# Designing a minibinder against a recombinase family protein

The target is a recombinase family protein from Eubacteriales.

Target sequence: MSKKKQKVVCYMRVATREQLNDREQELRQFAKKHDYEITDFVIEQRSGLAAYSETLNGLLQNQSVRNILMPNISGLSRNISVLQGILRTAEKNNKNIISTDGSCESYPIY

Starting binder sequence: SIIFMIYDKELKEALKKLIKEFGDRVIVHEYDNGAVKVEPKDGNEDAADRFIDLLFEKIEELEQQ

Backbone model:
């Protein structure tokens, strides 16, 4: 029987239990509205240069992951060139990055 | 499932202590890429919740440095 829902992996960076709870609720509400099936919440703590890149980069290369849902794209990096690189890598690997604030869909990647 | 990506050395040390303290009440899955999953063992939901609370206490401490 074929699946009728798109599966998403949620990605978030949080520093407190309250932030986790708030972001989880936000992402679940978004997924319900858009009929997405959440498979996992991937939580990254405090960013270092390598740490934030390593986690998301791993999702972008994971053959079992097609759609990545997150609260916003601006939290991924302060550096616009890095953000553009992340989005270009996602496109190259046929991954969809989806943000609940809509910023991903409007972000120029040229 | 909720997956924590743990790379920080001090956070890894805190994780090891928590695993030892909660050994028979919580199931902790550790993966090569730094991913960690925490599940209650035998319905010990309160223990799993407290484990995660204590983990976040350490995360908050490290974030304020």
């Amino acid at each position: 029987m074929s699946k009728k829902k798109q599966k998403v992996v949620c990605y978030m960076r949080v520093a407190t239990r309250e932030q986790l709870n708030d972001r989880e609720q936000e992402l679940r509400q978004f997924a319900k509205k858009h009929d997405y099936e959440i498979t996992d919440f991937v939580i990254e703590q405090r960013s270092g240069l390598a740490a934030y890149s390593e986690t998301l980069n791993g999702l972008l290369q994971n053959q079992s992951v097609r759609n990545i849902l997150m609260p916003n794209i601006s939290g991924l990096s302060r550096n616009i060139s890095v953000l553009q690189g992340i989005l270009r890598t996602a496109e190259k690997n046929n991954k969809n990055i989806i943000s609940t604030d809509g910023s991903c869909e409007s972000y120029p990647i040229y | 499932s909720i997956i924590f990506m743990i790379y920080d050395k001090e956070l890894k040390e805190a994780l090891k202590k928590l695993i030892k303290e909660f050994g028979d009440r919580v199931i902790v899955h550790e993966y090569d890429n730094g991913a960690v999953k925490v599940e209650p063992k035998d319905g010990n939901e309160d223990a799993a919740d407290r484990f995660i609370d204590l983990l976040f206490e350490k995360i908050e401490e490290l974030e304020q440095q």

All structures and binding outcomes here are computed predictions, and none is measured in an assay.

## Mutant 1

The mutant carrying I3V, D49P, I59L and E63F may well bind far less tightly than the starting design, which remains the working design. It cannot be placed reliably on the target. Binder I3, in the first strand, ordinarily pairs its backbone with target F41 and I43 and rests against D40 and V42. In the binder's second helix, proline removes the D49 salt bridge to target R17, while I59 and E63 both adjoin target A15. No single replacement can be blamed.

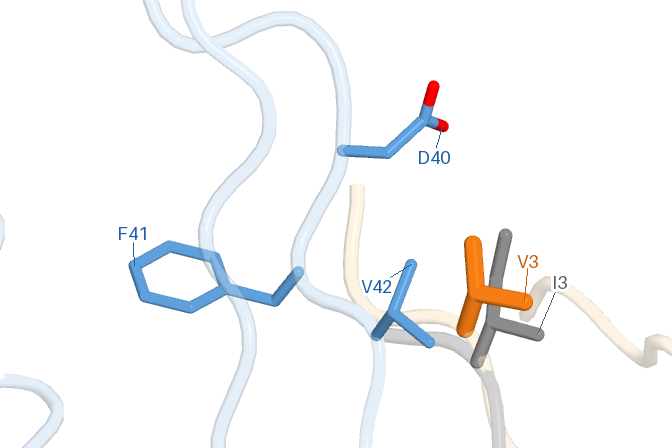
I3V beside target D40, F41 and V42, with the old side chain gray, the new one orange and target residues blue. These views use one predicted model apiece and draw its polar contacts as dashes; the discussion ignores those that don't recur across predictions.

## Mutant 2

With I2V, I3V, E60M and L62R, the binder is predicted to bind much more loosely, adopts no dependable pose and is set aside. The two valines shorten strand side chains that cover target D40 through I43, plausibly reducing the buried surface. Binder E60 originally touches target T16, whereas L62 has no lasting contact.

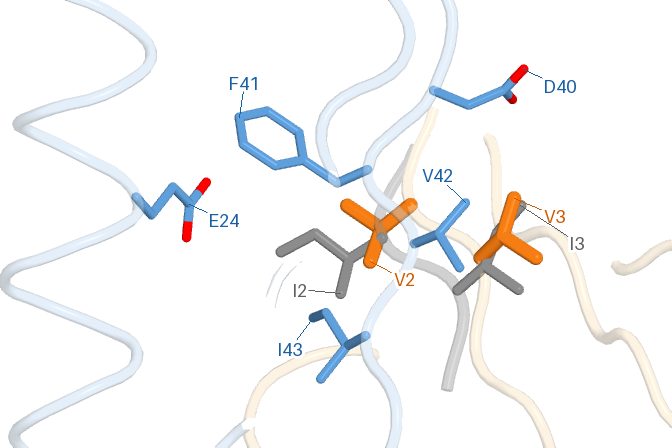
I3V and I2V with target E24, D40, F41, V42 and I43.

## Mutant 3

If I2M, Y7K, L15A and D46E go ahead, the working design is expected to be outperformed, and all four are carried forward. Binder M2 keeps the isoleucine's contacts with target F41 and I43, and its longer, flexible chain also reaches L20 and E24. In the loop after the strand, K7 trades the tyrosine's contacts with target A51 and T55 for a salt bridge to E54.

Binder F4 also gains target L20, and binder E60 a hydrogen bond to the backbone of target R17, although binder M5 and I59 lose some packing. Positions 15 and 46 make no persistent contact, so M2 and K7 are the likelier contributors.

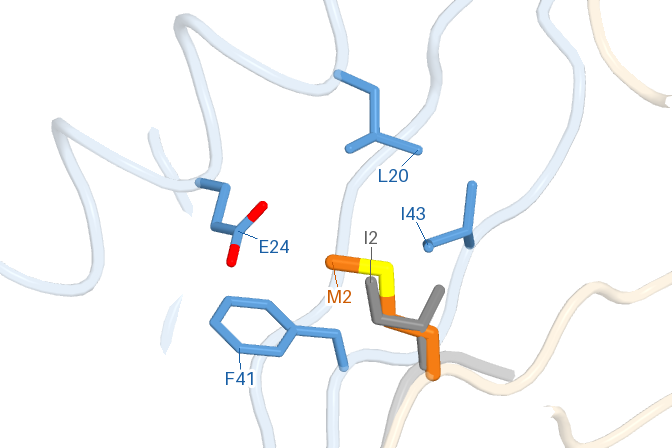
I2M among target L20, E24, F41 and I43.

## Mutant 4

Set against the working design, the M2V, I3H, M5L and I52W mutant is a far weaker predicted binder and is dropped. Its position on the target is uncertain. Valine probably lacks the reach of M2, histidine puts a polar ring where I3 meets target V42, and leucine introduces a branch where M5 lies against target E44 and T55. Tryptophan adds considerable bulk beside target R17.

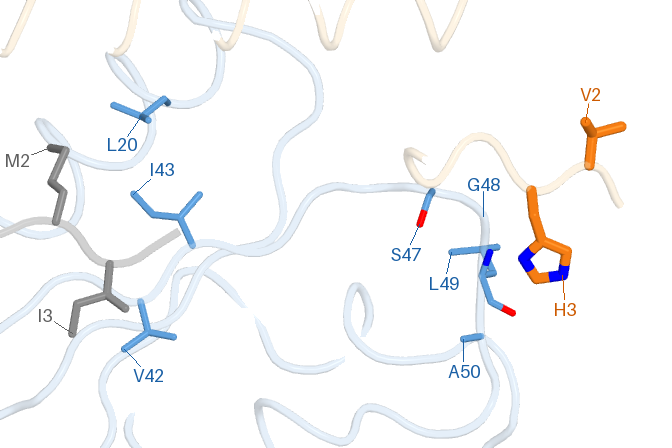
I3H and M2V, overlaid on the earlier design's pose, with target L20, V42, I43 and S47 through A50.

## Mutant 5

For I3Y, F4L, E60Q and E63F, the computed verdict is a large loss, and the working design stands. No convincing complex emerges. Leucine removes the ring that binder F4 lays against target L20 and I43, while tyrosine enlarges the neighbouring strand position. In the helix, the replacements remove the charges of E60, near target T16 and R17, and E63, which only grazes target S47.

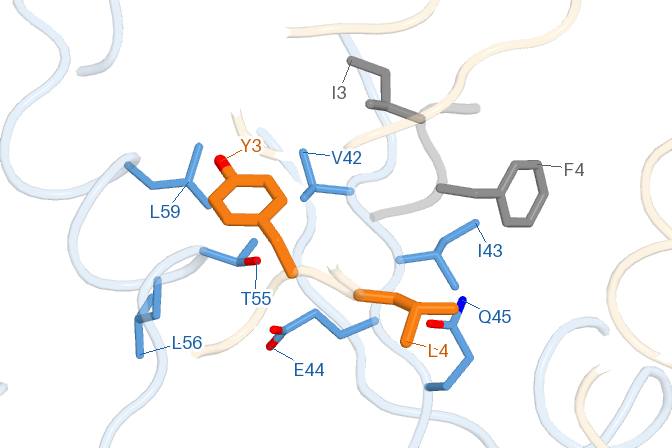
I3Y and F4L, overlaid on the earlier design's pose, with target V42 through Q45, T55, L56 and L59.

## Mutant 6

In silico, the affinity of the M2Q, I3Q, M5S and K37R mutant declines sharply, so it is not kept. The binder finds no settled pose. Three hydrophobic strand residues become polar together, which may leave target F41, V42 and I43 poorly covered even though backbone pairing remains chemically possible. Binder K37, in the third strand, has only a marginal contact with target D40 to lose.

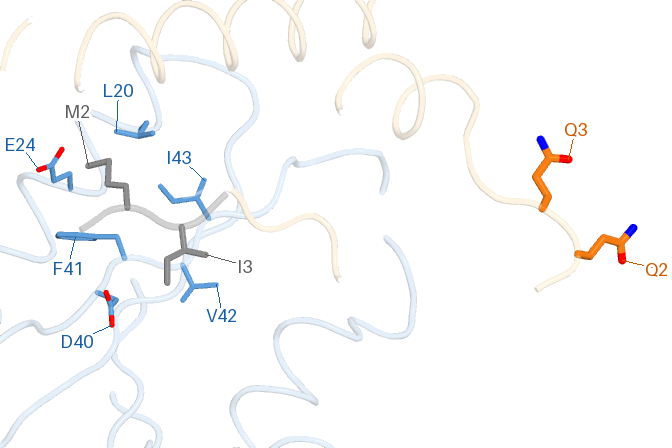
M2Q and I3Q, overlaid on the earlier design's pose, with target L20, E24 and D40 through I43.

## Mutant 7

The F56L and E63R mutant is likely to bind far less tightly than the working design and is discarded. Binder F56 spans target V14, A15, T16, R17 and L20, and leucine may be too short to cover that patch. The charge reversal at 63 could also matter, since target R46 is nearby. Without a trustworthy pose, the two effects cannot be separated.

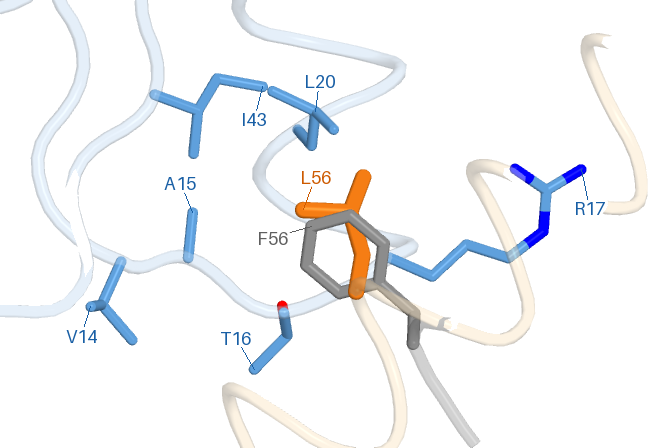
F56L with target V14 through R17, L20 and I43.

## Mutant 8

With L11F, D49E, I52L and E63I, modelled binding becomes much looser, and the working design is retained. Phenylalanine enlarges the residue by which the binder's first helix touches target Q45. D49E and I52L are conservative, but both reshape side chains surrounding target R17, and E63I makes a peripheral position hydrophobic. The pose is too uncertain to identify the cause.

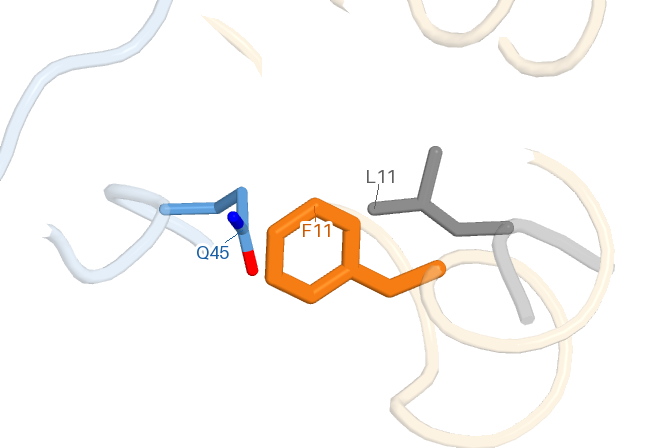
L11F, overlaid on the earlier design's pose, beside target Q45.

## Mutant 9

If S1M, F4M, D53E and I59T are introduced, the working design is predicted to remain much the better binder, and it is kept. The mutant has no well-defined placement. It gives up the hydroxyl of S1, a residue hydrogen-bonded to target D40, and the aromatic ring of F4. It also lengthens the acid that bridges to target R17 and shrinks the helix residue lying against target Q45.

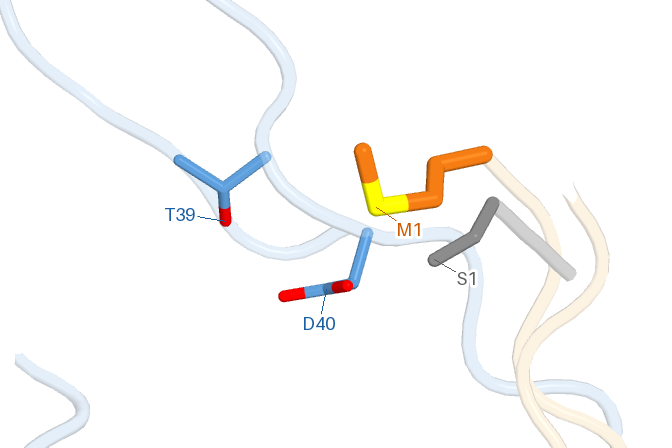
S1M beside target T39 and D40.

## Mutant 10

The S1E and I3L mutant is a roughly equivalent binder in the prediction and does not displace the working design. Binder E1 loses the hydrogen bond to target D40 but pairs its backbone with both T39 and F41. Binder L3 preserves the backbone bonds to target F41 and I43 without the isoleucine's packing on D40 and V42.

Binder M5 picks up target V42 and I43, and K7 bonds to target T55, while E60 loses its bond to target R17. These exchanges may offset one another, and they suggest that the packing of I3 is dispensable here.

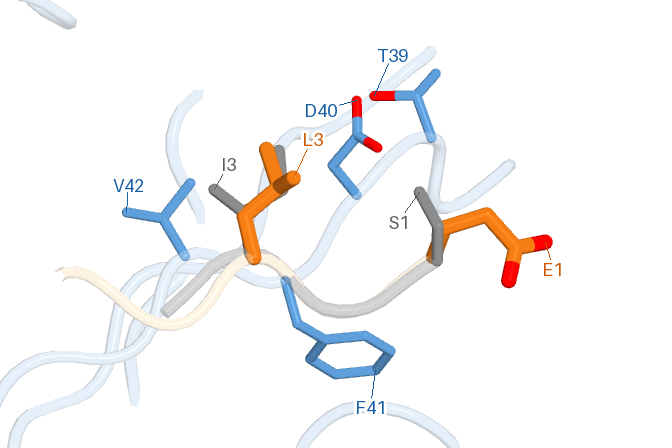
I3L and S1E with target T39 through V42.

## Mutant 11

For M5K and I52T, the predicted verdict is a loss, and neither replacement is retained. Binder K5 maintains the backbone bond to target I43 and the contact with T55, but no longer rests on E44 and forms no salt bridge with it. Binder T52 still touches target R17, with less hydrophobic surface to offer. Binder F4 loses target L20, and a new salt bridge from binder K37 to target D40 apparently does not compensate.

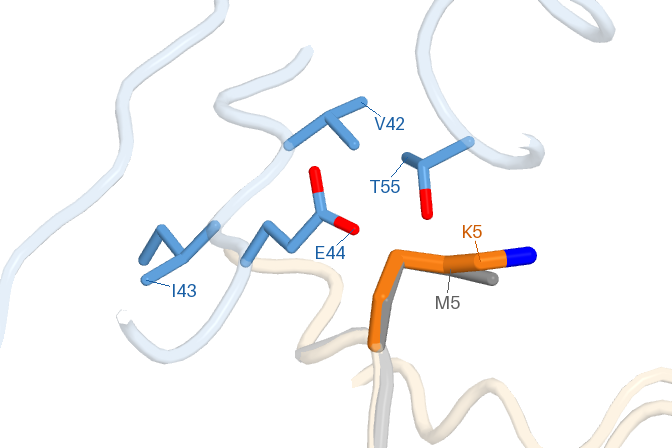
M5K with target V42, I43, E44 and T55.

## Mutant 12

The computed affinity of the M2L, I3A, F4E and L11R mutant falls far below that of the working design, which stays. No reliable binding mode appears. Glutamate puts a charge where binder F4 meets the hydrophobic target residues L20 and I43, a plausible penalty. The mutant also shortens strand positions 2 and 3 and places a long cation beside target Q45.

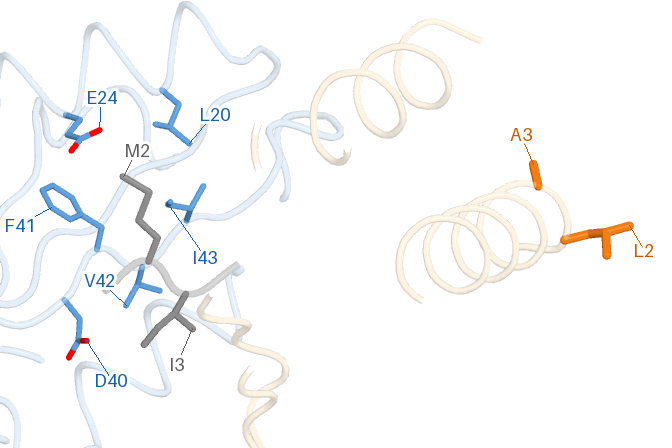
M2L and I3A, overlaid on the earlier design's pose, with target L20, E24 and D40 through I43.

## Mutant 13

The M2I, M5K, K7Y and K37L mutant may well bind much less tightly and is not pursued. Its pose is unresolved. Positions 2 and 7 revert to their starting residues, presumably surrendering the reach to target L20 and the salt bridge to target E54. Lysine returns at position 5, but leucine at 37 now rules out the bridge to target D40 that accompanies it in mutant 11.

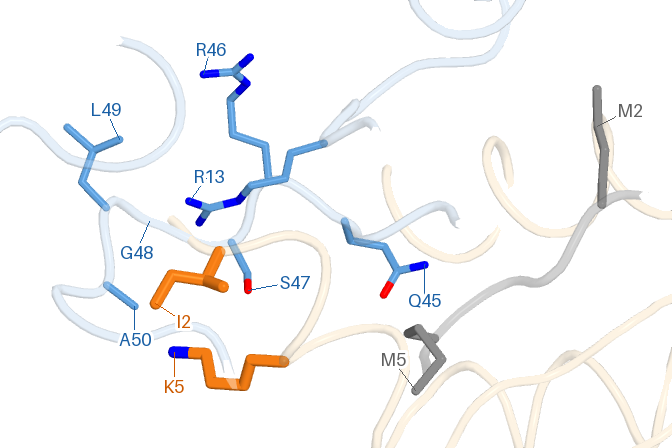
M5K and M2I, overlaid on the earlier design's pose, with target R13 and Q45 through A50.

## Mutant 14

With F4Y and K7R, the binder is predicted to bind more tightly, and this mutant becomes the working design. Whereas K7 bridges only to target E54, R7 bridges to both E44 and E54, lies against A51 and hydrogen-bonds to T55. The broad guanidinium group can serve several partners at once and probably accounts for the gain, though it is not tested alone.

Binder Y4 keeps target I43, but both it and M2 lose target L20. Binder I3 and F56 each shed a contact, while M5 gains target V42 and I43 and D8 bonds to target Q45.

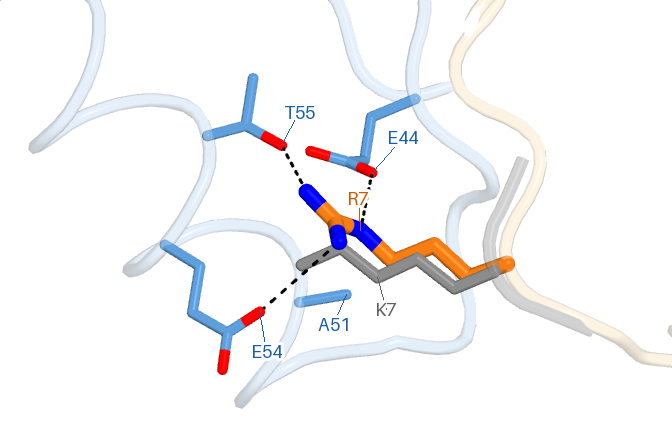
K7R among target E44, A51, E54 and T55.

## Mutant 15

If M2F, I52L, D53Q and F56V go ahead, the working design is expected to remain far superior, so they are left out. The mutant lacks a credible pose. Three replacements alter the helix face around target R17: glutamine cannot keep the D53 salt bridge, valine is much smaller than F56, and leucine shifts the branch of I52. In the strand, a rigid ring replaces the flexible M2.

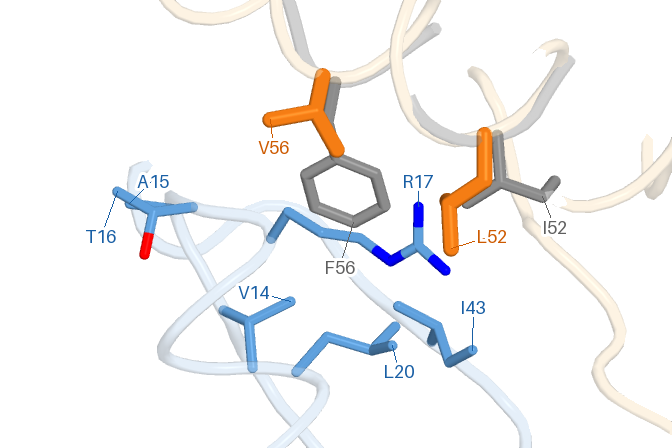
F56V and I52L, overlaid on the earlier design's pose, with target V14 through R17, L20 and I43.

## Mutant 16

Against the working design, the R7K, D8N, I59T and E60L mutant is a much weaker modelled binder and is set aside. Binder K7 merely brushes target E44, Q45 and R46, with none of the arginine's salt bridges. Binder N8 loses the bond to target Q45, L60 leaves target T16 and R17, and M5 loses its packing along the target strand. New hydrogen bonds from binder T59 and Y4 to target Q45 seem insufficient to make up for this.

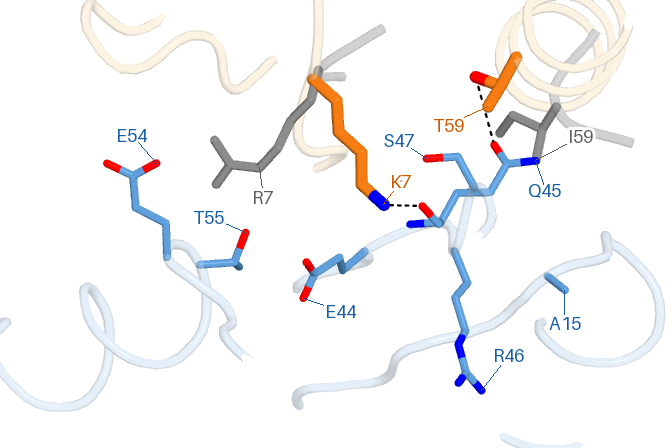
R7K and I59T with target A15, E44 through S47, E54 and T55.

## Mutant 17

For M2I, Y4F, R7K and E30Q, the computed verdict is a large loss, leaving the working design in place. Binder I2 touches only target I43, giving up E24 and F41, and K7 retains only the salt bridge to target E44. Binder M5 again loses packing on target V42, I43 and E44. Position 4 keeps its contact with target I43 and position 30 lies off the interface, which points toward positions 2 and 7.

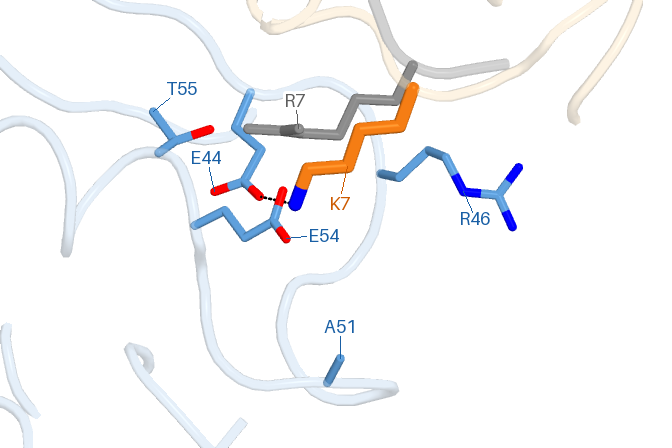
R7K with target E44, R46, A51, E54 and T55.

## Mutant 18

In silico, the affinity of the Y4F, K9P, D49A and F56M mutant improves, and all four replacements are kept. Binder F4 and M2 both regain target L20, which may favor a ring without a hydroxyl. Binder M56 holds the phenylalanine's contacts with target V14, T16, R17 and L20, suggesting that reach matters more here than aromaticity.

Binder A49 gives up its bonds to target R17, but D53 still supplies a salt bridge, and binder D8 loses target Q45. P9, at the start of the first helix, makes no lasting contact, so the interface does not explain any effect it has.

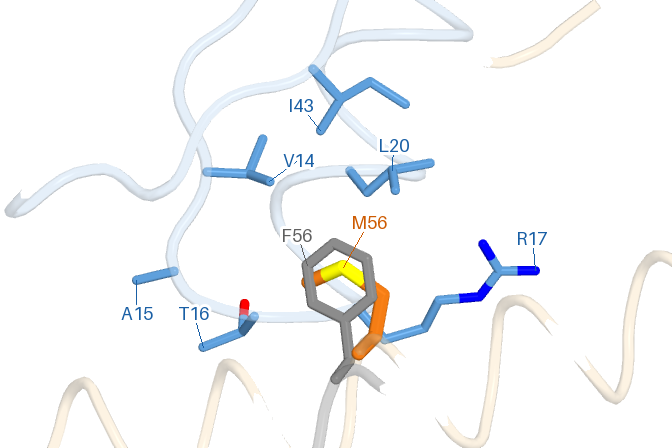
F56M with target V14 through R17, L20 and I43.

## The final design

Mutant 18 is the best design overall and is predicted to bind far better than the start, with a confidently modelled interface. It differs from the start by I2M, Y7R, K9P, L15A, D46E, D49A and F56M.

Final binder sequence: SMIFMIRDPELKEAAKKLIKEFGDRVIVHEYDNGAVKVEPKDGNEEAAARFIDLLMEKIEELEQQ

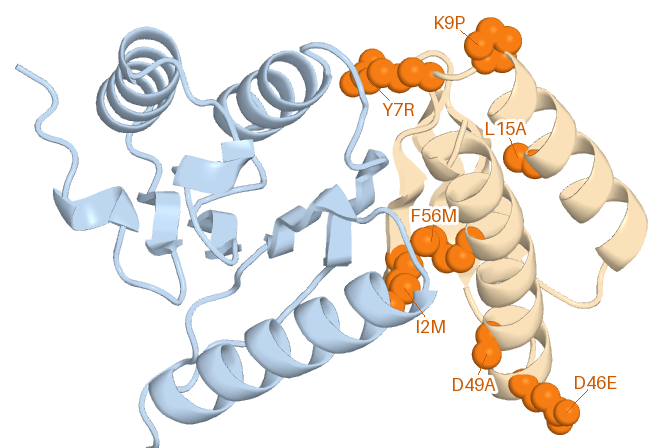
The final complex, with the target pale blue, the binder pale orange and side chains that differ from the start as orange spheres.

## What the target asks of a binder

Because replacements always come in groups, individual preferences remain inferences. The predictions favor a binder strand, positions 1 to 5, whose backbone pairs with target T39, F41 and I43. Methionine at 2 and phenylalanine at 4 cover the hydrophobic surface around target L20 and I43, and methionine at 5 reaches target V42 and T55. Position 3 accepts isoleucine or leucine. At loop position 7, arginine is favored for engaging target E44, E54 and T55 together.

On the binder's second helix, the predictions favor I52 and D53 against target R17, with methionine or phenylalanine at 56 spanning the patch from target V14 to L20. The acid at 49 appears dispensable. Binder E60 bonds to the backbone of target R17, while L11, I59 and E63 gather around target Q45.

The changes to avoid are those seen only in weaker predicted binders: polar or charged residues at 2 and 5, a charge at 4, short branched residues at 56, a return from arginine to lysine at 7, and replacement of D53, I59, E60 or E63.